User: The target is a BolA family transcriptional regulator from Gammaproteobacteria: MDPQQIEAILNDNLPLSFVKADGDGSHFQVIAVGDCFDGVSRIKKQKMIYGPLQEHISSGALHALTIKTFTEAQWQKDKKLMFPDLG

The starting nanobody, numbered sequentially along its chain, is: QVQLVESGGGSVQAGGSLRLSCAASGSTRSILGIGWFRQAPGKEREGVAALDWETGSTEYANSVKGRFTVSLDNAKNTVYLQMNSLKPEDTALYYCAAYAINSGYGGLRIGYSYWGQGTQVTVSA

A model of the two together, with the target as the first chain:
């Protein structure tokens, strides 16, 4: 399983504005951005991401997944820290 | 883990140009952006320019706007800082840093977690 496959599955199943996955073949970390996470409980956010990936988790192709979600507003706020004190 | 290696520093006369390179290796998929920073002796490190890896969006410090340009070569995982119209006050050690996804004790974080060794730029009058 590679990171691009994870990104494609999530993009196909969730209305995300941005997704990035990285990992070592069996352990992956994922950032997912979308307003579909706005006002959603932590448990439901996990179900939203794990659901589309369940087949691969069950087969062992995806062993461990660490997830962080953002709404679009949270993402834009955190992205501004990329540009600290530039003027 | 991300490794960054700067190159292209050197000595140049005022009005001259240099191009710095920042080559990224390792977990480069975790990179969200690259920033250029500089530090002159006895001064605090300051931001110079940054590039959003996903969108290509760039921002610059006021002191370098119109003179410096940052760009990305995706195929080489390399970011460049083109420095034109150099002034003696641009003399500093220049670093690149990766704004990246990082696993920590408290879960996933994003921030400037990976730094290069620095490359010296010296601009003489």
């Amino acid at each position: 399983m590679d990171p691009q496959q994870i990104e494609a599955i999530l993009n196909d199943n969730l209305p995300l504005s941005f997704v990035k996955a990285d990992g070592d073949g069996s352990h992956f970390q994922v950032i997912a951005v979308g307003d579909c996470f706005d006002g959603v409980s932590r448990i439901k956010k996990q179900k939203m991401i794990y659901g589309p990936l369940q087949e691969h988790i069950s087969s062992g192709a995806l062993h461990a997944l660490t997830i962080k979600t953002f709404t679009e507003a949270q993402w834009q706020k955190d992205k501004k820290l990329m540009f600290p004190d530039l003027g | 883990q991300v490794q960054l290696v700067e190159s292209g520093g050197g000595s140049v006369q005022a009005g001259g140009s240099l191009r710095l390179s920042c080559a990224a290796s390792g977990s480069t998929r975790s990179i969200l952006g690259i920033g250029w920073f500089r530090q002159a002796p006895g001064k605090e490190r300051e931001g110079v320019a940054a590039l959003d890896w996903e969108t290509g969006s760039t921002e610059y410090a006021n002191s370098v706007k119109g003179r410096f340009t940052v760009s990305l070569d995706n195929a080489k995982n390399t970011v460049y800082l083109q420095m034109n119209s150099l002034k003696p006050e641009d003399t500093a050690l220049y670093y690149c840093a990766a704004y990246a996804i990082n696993s920590g004790y408290g879960g996933l974080r994003i921030g400037y977690s990976y730094w290069g060794q620095g490359t010296q730029v010296t601009v003489s009058a």

Advisor: All structures and binding outcomes here are computational predictions, and none has been measured.

User: What does L108E do? In the starting template, this CDR3 leucine lies against the target's Q29, T66 and K68.

Advisor: It is predicted to weaken binding sharply. Of those partners, the glutamate keeps only T66, and it forms no salt bridge with K68. The leucine probably works by covering the nonpolar parts of these strand residues, where a charged group is costly to bury.

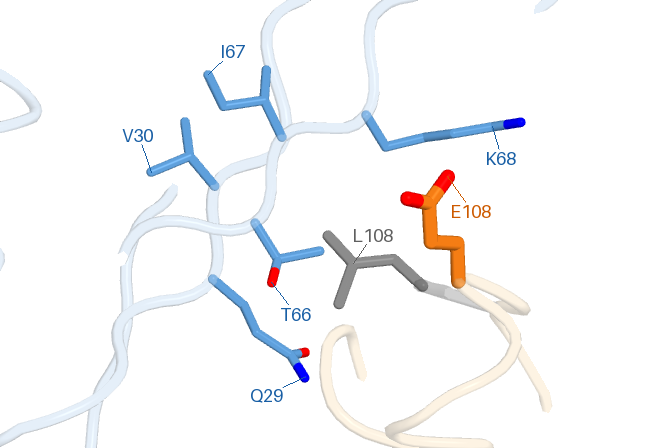
L108E near the target's Q29, T66 and K68, with the old side chain gray, the new one orange and target residues blue. The close-ups each come from a single predicted structure, whose polar contacts are dashed; only those that persist from model to model count as bonds in the text.

User: What about L32Y in CDR1? The leucine touches the target's F18 and W75.

Advisor: Predicted binding diminishes greatly. The tyrosine keeps both aromatic partners and reaches the target's K20, but the binder's R29 loses touch with Q4. The larger ring may nudge the loop out of place.

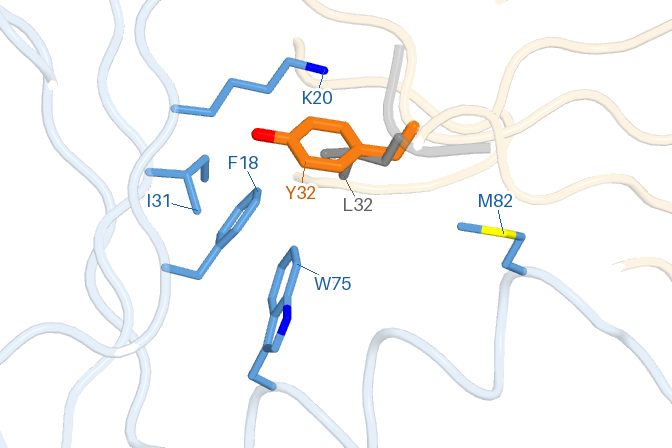
L32Y with the target's F18, K20 and W75.

User: And L32A, at that same leucine beside F18 and W75?

Advisor: This is also predicted to weaken binding greatly, and the modelled placement of the nanobody is too uncertain to read contacts from. Alanine is presumably too short to reach the rings. With the tyrosine result, that suggests a site suited to leucine's size.

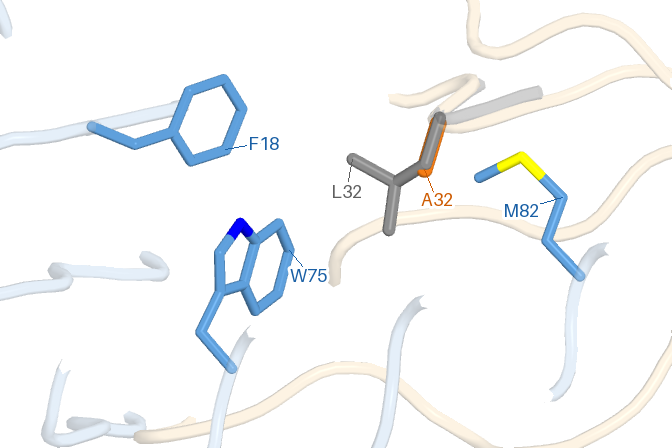
L32A laid onto the template's pose, beside the target's F18, W75 and M82.

User: In CDR3, I101 rests on the target's K20 and I31. How does I101F fare?

Advisor: It is predicted to boost binding, and this design becomes the template. The phenylalanine keeps those partners and adds D22 and Q29, while the binder's L108 and I110 now meet I31 too. A broad, flat ring seems to cover this strand surface more fully than isoleucine.

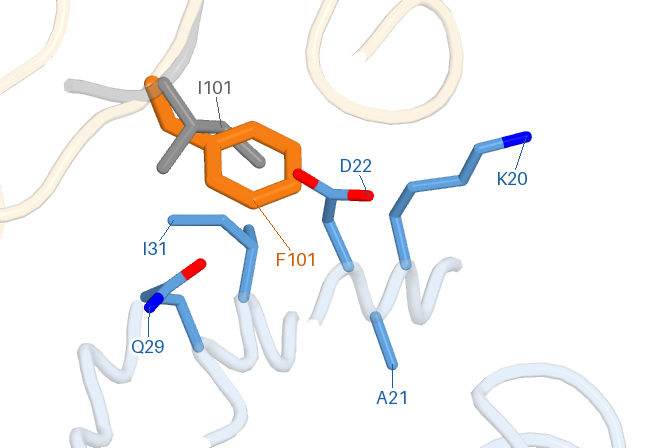
I101F against the target's K20, D22, Q29 and I31.

User: What happens with G33Y? This CDR1 glycine only grazes the target's M82.

Advisor: The change is predicted to diminish binding severely, and no reliable arrangement of the complex emerges. There may be no room for a ring here, or the loop may depend on glycine's flexibility.

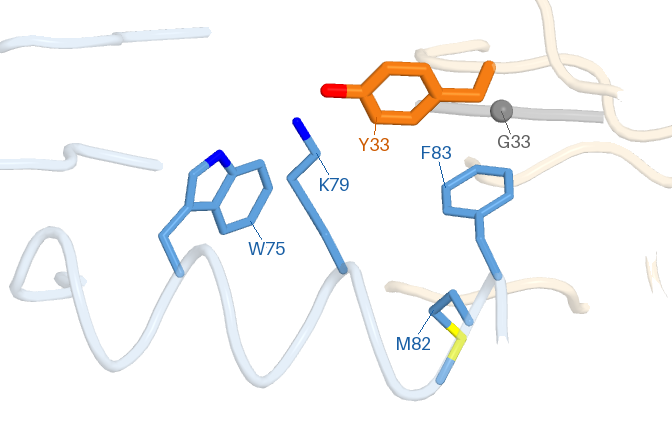
G33Y with the target's W75, K79, M82 and F83.

User: S30, also in CDR1, now sits against the target's D22. What does S30D do?

Advisor: Binding is predicted to weaken drastically. The nanobody's position is again uncertain, so the new contacts are unknown. Repulsion is a likely cause, since the change puts a negative charge beside the target's aspartate.

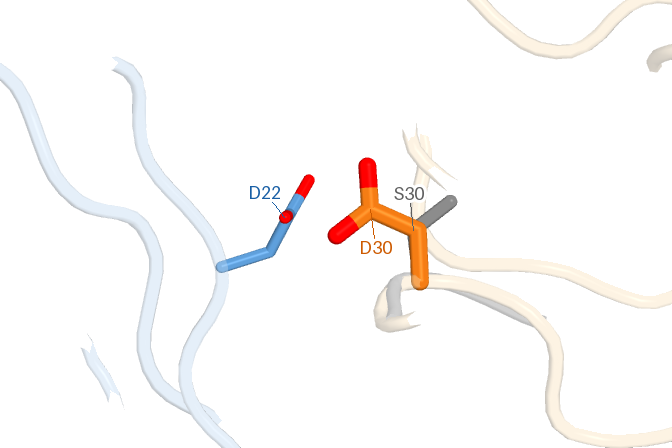
S30D laid onto the template's pose, next to the target's D22.

User: And S30N, at the same serine facing D22?

Advisor: That is predicted to strengthen binding, so the template now carries I101F+S30N. The asparagine still touches D22, and the binder's E54 gains a hydrogen bond to the target's W75. Asparagine is about the size of aspartate but neutral, which supports charge as the earlier problem. Its own contacts don't explain the advantage over serine.

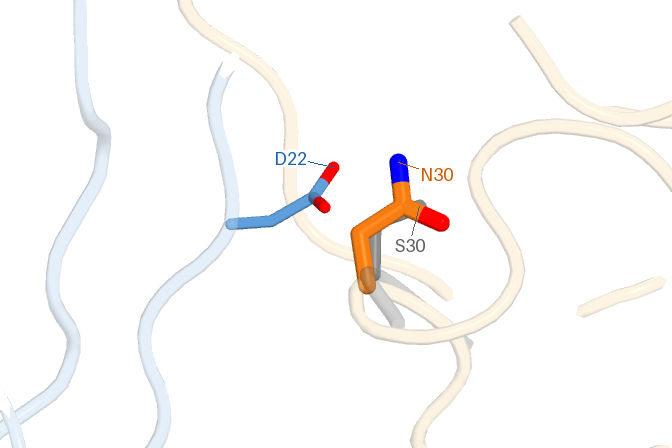
S30N beside the target's D22.

User: G107 in CDR3 just brushes the target's T66. What comes of G107Q?

Advisor: It is predicted to diminish binding steeply. The glutamine finds no lasting partner. The binder's N30 and S103 gain hydrogen bonds to the target's D22, but its R29 slips off P3 and D22, and its A61 leaves L86. Glycine may permit a loop shape that the wider interface relies on.

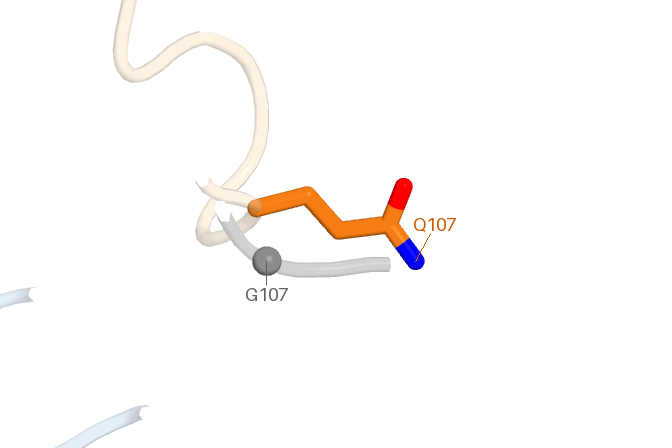
G107Q with the template laid onto the new pose and no target residue near enough to draw.

User: What about N30R, replacing the asparagine that touches the target's D22?

Advisor: Predicted binding is essentially unchanged, and the template keeps N30. The arginine forms a salt bridge with D22 and a hydrogen bond to the target's Q29. Those gains may be offset by the cost of pinning down a long side chain and stripping water from it.

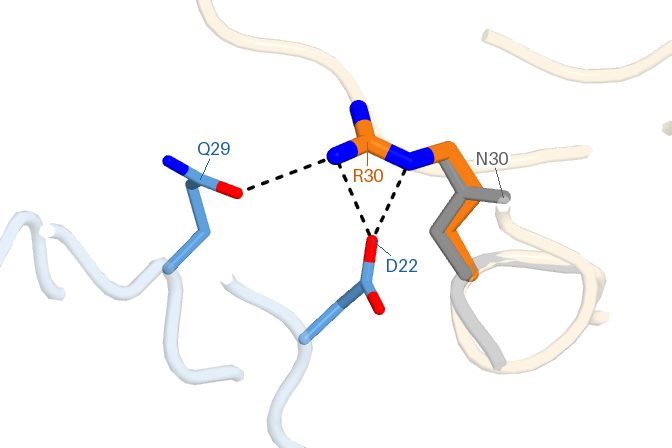
N30R with the target's D22 and Q29.

User: I110 in CDR3 lies on the target's I31 and F70. How does I110M compare?

Advisor: It is predicted to weaken binding. The methionine keeps F70 but gives up I31, reaching toward the helix residues W75 and D78 instead. The compact, branched isoleucine probably fits this hydrophobic patch better than a flexible chain.

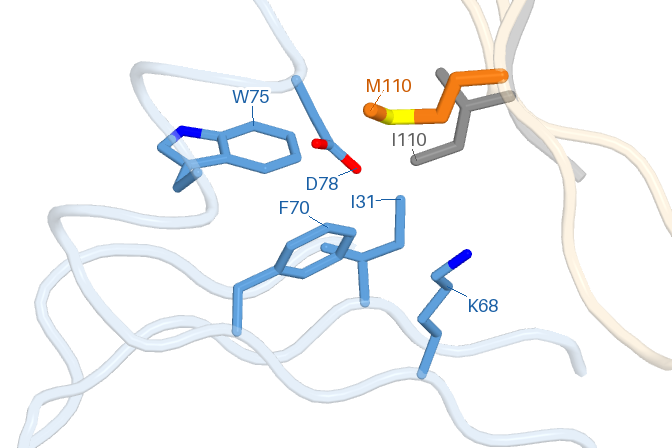
I110M among the target's I31, F70, W75 and D78.

User: Y112 in CDR3 rests on the target's M82 and hydrogen bonds to its backbone. What does Y112I do?

Advisor: The change is predicted to diminish binding. Isoleucine makes no consistent contact with the target, and the binder's Y99 loses both its hydrogen bond to the D78 backbone and its contact with L81. Tyrosine likely supplies the reach needed here and may also steady Y99.

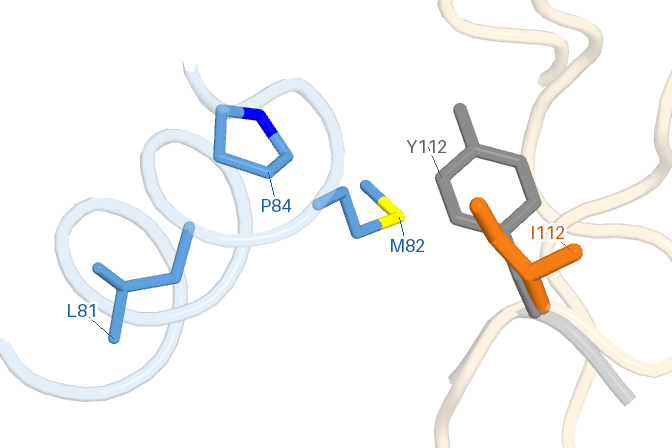
Y112I near the target's L81, M82 and P84.

User: What does L32Y do on the current template, where the leucine still touches the target's F18 and W75?

Advisor: Once again it is predicted to weaken binding greatly. This time the tyrosine hydrogen bonds to W75 and touches K79, but leaves F18. The binder's E54 loses F18 as well, while its R29 loses P3 and its N30 loses D22. The extra bulk appears to unsettle CDR1 in both backgrounds.

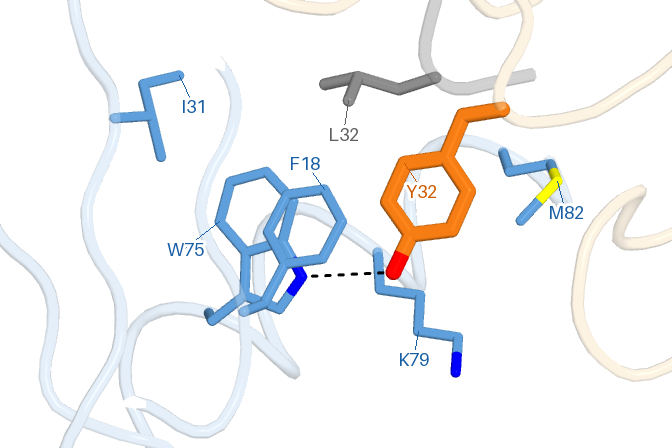
L32Y in the current template, with the target's F18, W75 and K79.

User: L108 now contacts the target's Q29, T66, I67 and K68, with a backbone hydrogen bond to K68. What about L108D?

Advisor: Predicted binding diminishes sharply. The aspartate only skims T66, and the backbone bond is gone. The binder's F101 also pulls away from K20 and D22. As with glutamate, the nearby lysine doesn't seem to compensate for losing a hydrophobic side chain.

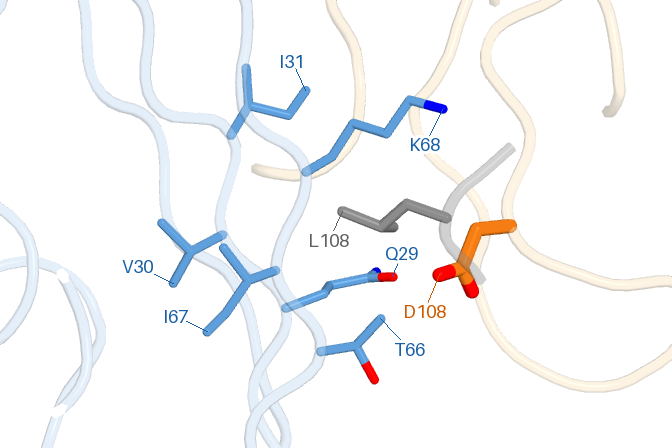
L108D beside the target's Q29, T66, I67 and K68.

User: F101 covers the target's K20, D22, Q29 and I31. What happens with F101M?

Advisor: It is predicted to weaken binding by a wide margin. The methionine keeps those partners and even adds A21, but the binder's L32 loses F18 and W75, and its E54 loses the hydrogen bond to W75. The rigid ring may help hold the nanobody in an orientation that preserves these contacts.

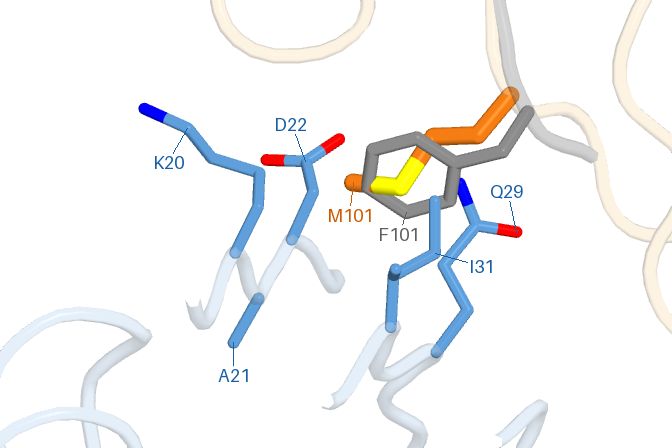
F101M against the target's K20, A21, D22, Q29 and I31.

User: And Y112L, replacing the tyrosine that touches and hydrogen bonds to the target's M82?

Advisor: Binding is predicted to diminish. Like isoleucine, leucine fails to stay in contact with the target, and the binder's A61 also loses L86. Hydrophobic character alone seems insufficient at this position.

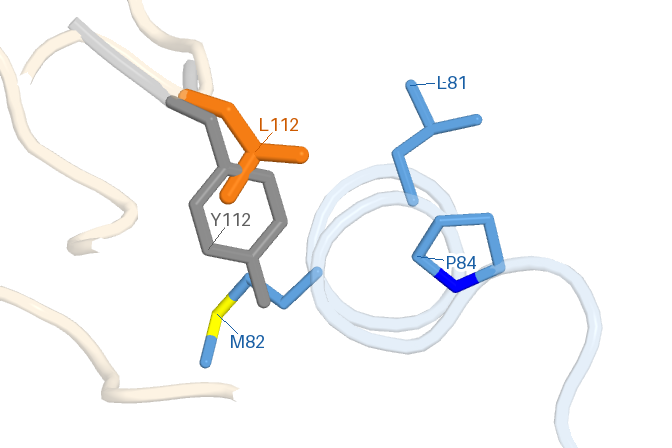
Y112L near the target's L81, M82 and P84.

User: How about F101Y, adding a hydroxyl to the ring that lies on the target's K20, D22, Q29 and I31?

Advisor: This is predicted to weaken binding. The tyrosine gains a hydrogen bond to the K20 backbone but loses D22, and the bond between the binder's E54 and the target's W75 disappears. Accommodating the hydroxyl may shift the ring from its preferred seat.

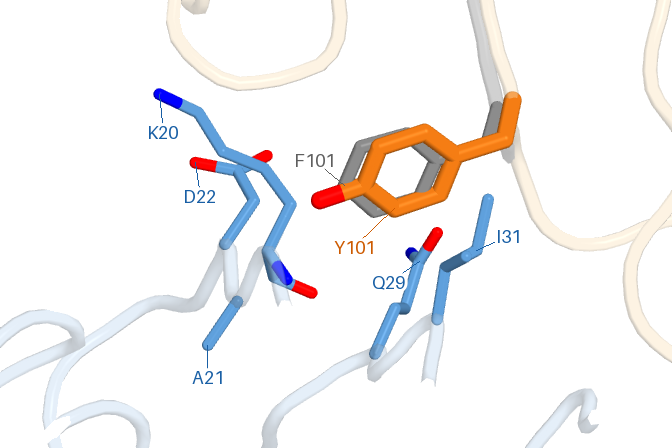
F101Y with the target's K20, D22, Q29 and I31.

User: What does Y112F do? The tyrosine has both side-chain contact and a hydrogen bond with the target's M82.

Advisor: It is predicted to diminish binding. The phenylalanine still touches M82 and adds P84, but the hydrogen bond to the M82 backbone is lost. Since only the hydroxyl is removed, and isoleucine and leucine lack it too, that bond is probably much of tyrosine's value.

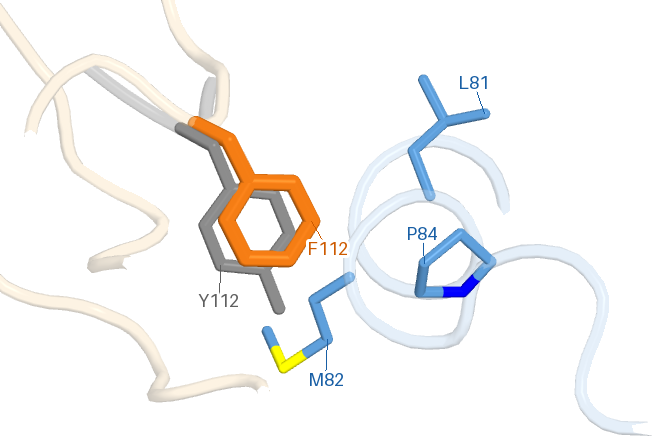
Y112F beside the target's L81, M82 and P84.

User: And L108F? The leucine lies along the target's Q29, T66, I67 and K68, bonded to K68 through the backbone.

Advisor: The change is predicted to weaken binding, though less than either acidic residue did. The ring keeps Q29, T66 and K68 and adds V30 and I31, but loses I67 and the backbone bond. It has suitable chemistry, yet its bulk may hold the loop away from the strand.

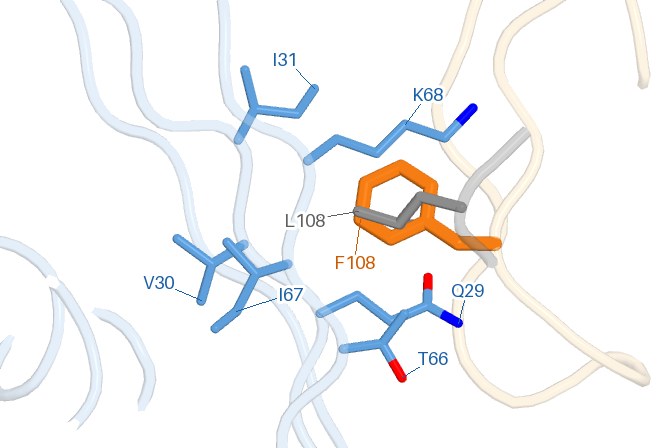
L108F against the target's Q29, V30, I31, T66 and K68.

User: Which design comes out best overall?

Advisor: The template carrying I101F+S30N, which is predicted to bind more strongly than the starting nanobody: QVQLVESGGGSVQAGGSLRLSCAASGSTRNILGIGWFRQAPGKEREGVAALDWETGSTEYANSVKGRFTVSLDNAKNTVYLQMNSLKPEDTALYYCAAYAFNSGYGGLRIGYSYWGQGTQVTVSA

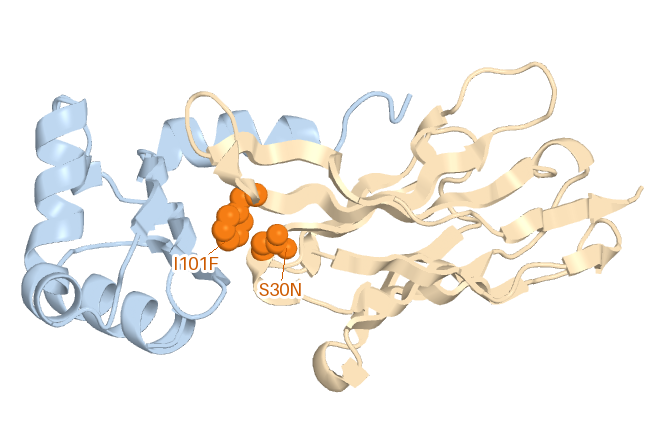
The whole final complex, with the target pale blue, the binder pale orange and the side chains changed from the start as orange spheres.

User: What does this target want from a binder?

Advisor: The predictions favor closely fitted hydrophobic side chains from CDR3 across the target's strands. That means phenylalanine at 101 over K20, D22, Q29 and I31, leucine at 108 along T66 to K68, and isoleucine at 110 on I31 and F70. They also favor leucine at 32 against F18 and W75, and tyrosine at 112 to hydrogen bond with the M82 backbone. Facing D22, position 30 does best with asparagine or arginine.

The modelled interface also draws on binder residues that were never varied. R29 forms a salt bridge with the target's E7, D52 and E54 pair with its K79, and Y99 bonds to its D78 backbone.

The predictions argue against acidic residues at 30 or 108, a much larger or smaller side chain at 32, methionine at 101 or 110, and bulky replacements for the glycines at 33 and 107. They favor preserving the fit of the whole interface over adding a hydrogen bond that costs contacts elsewhere.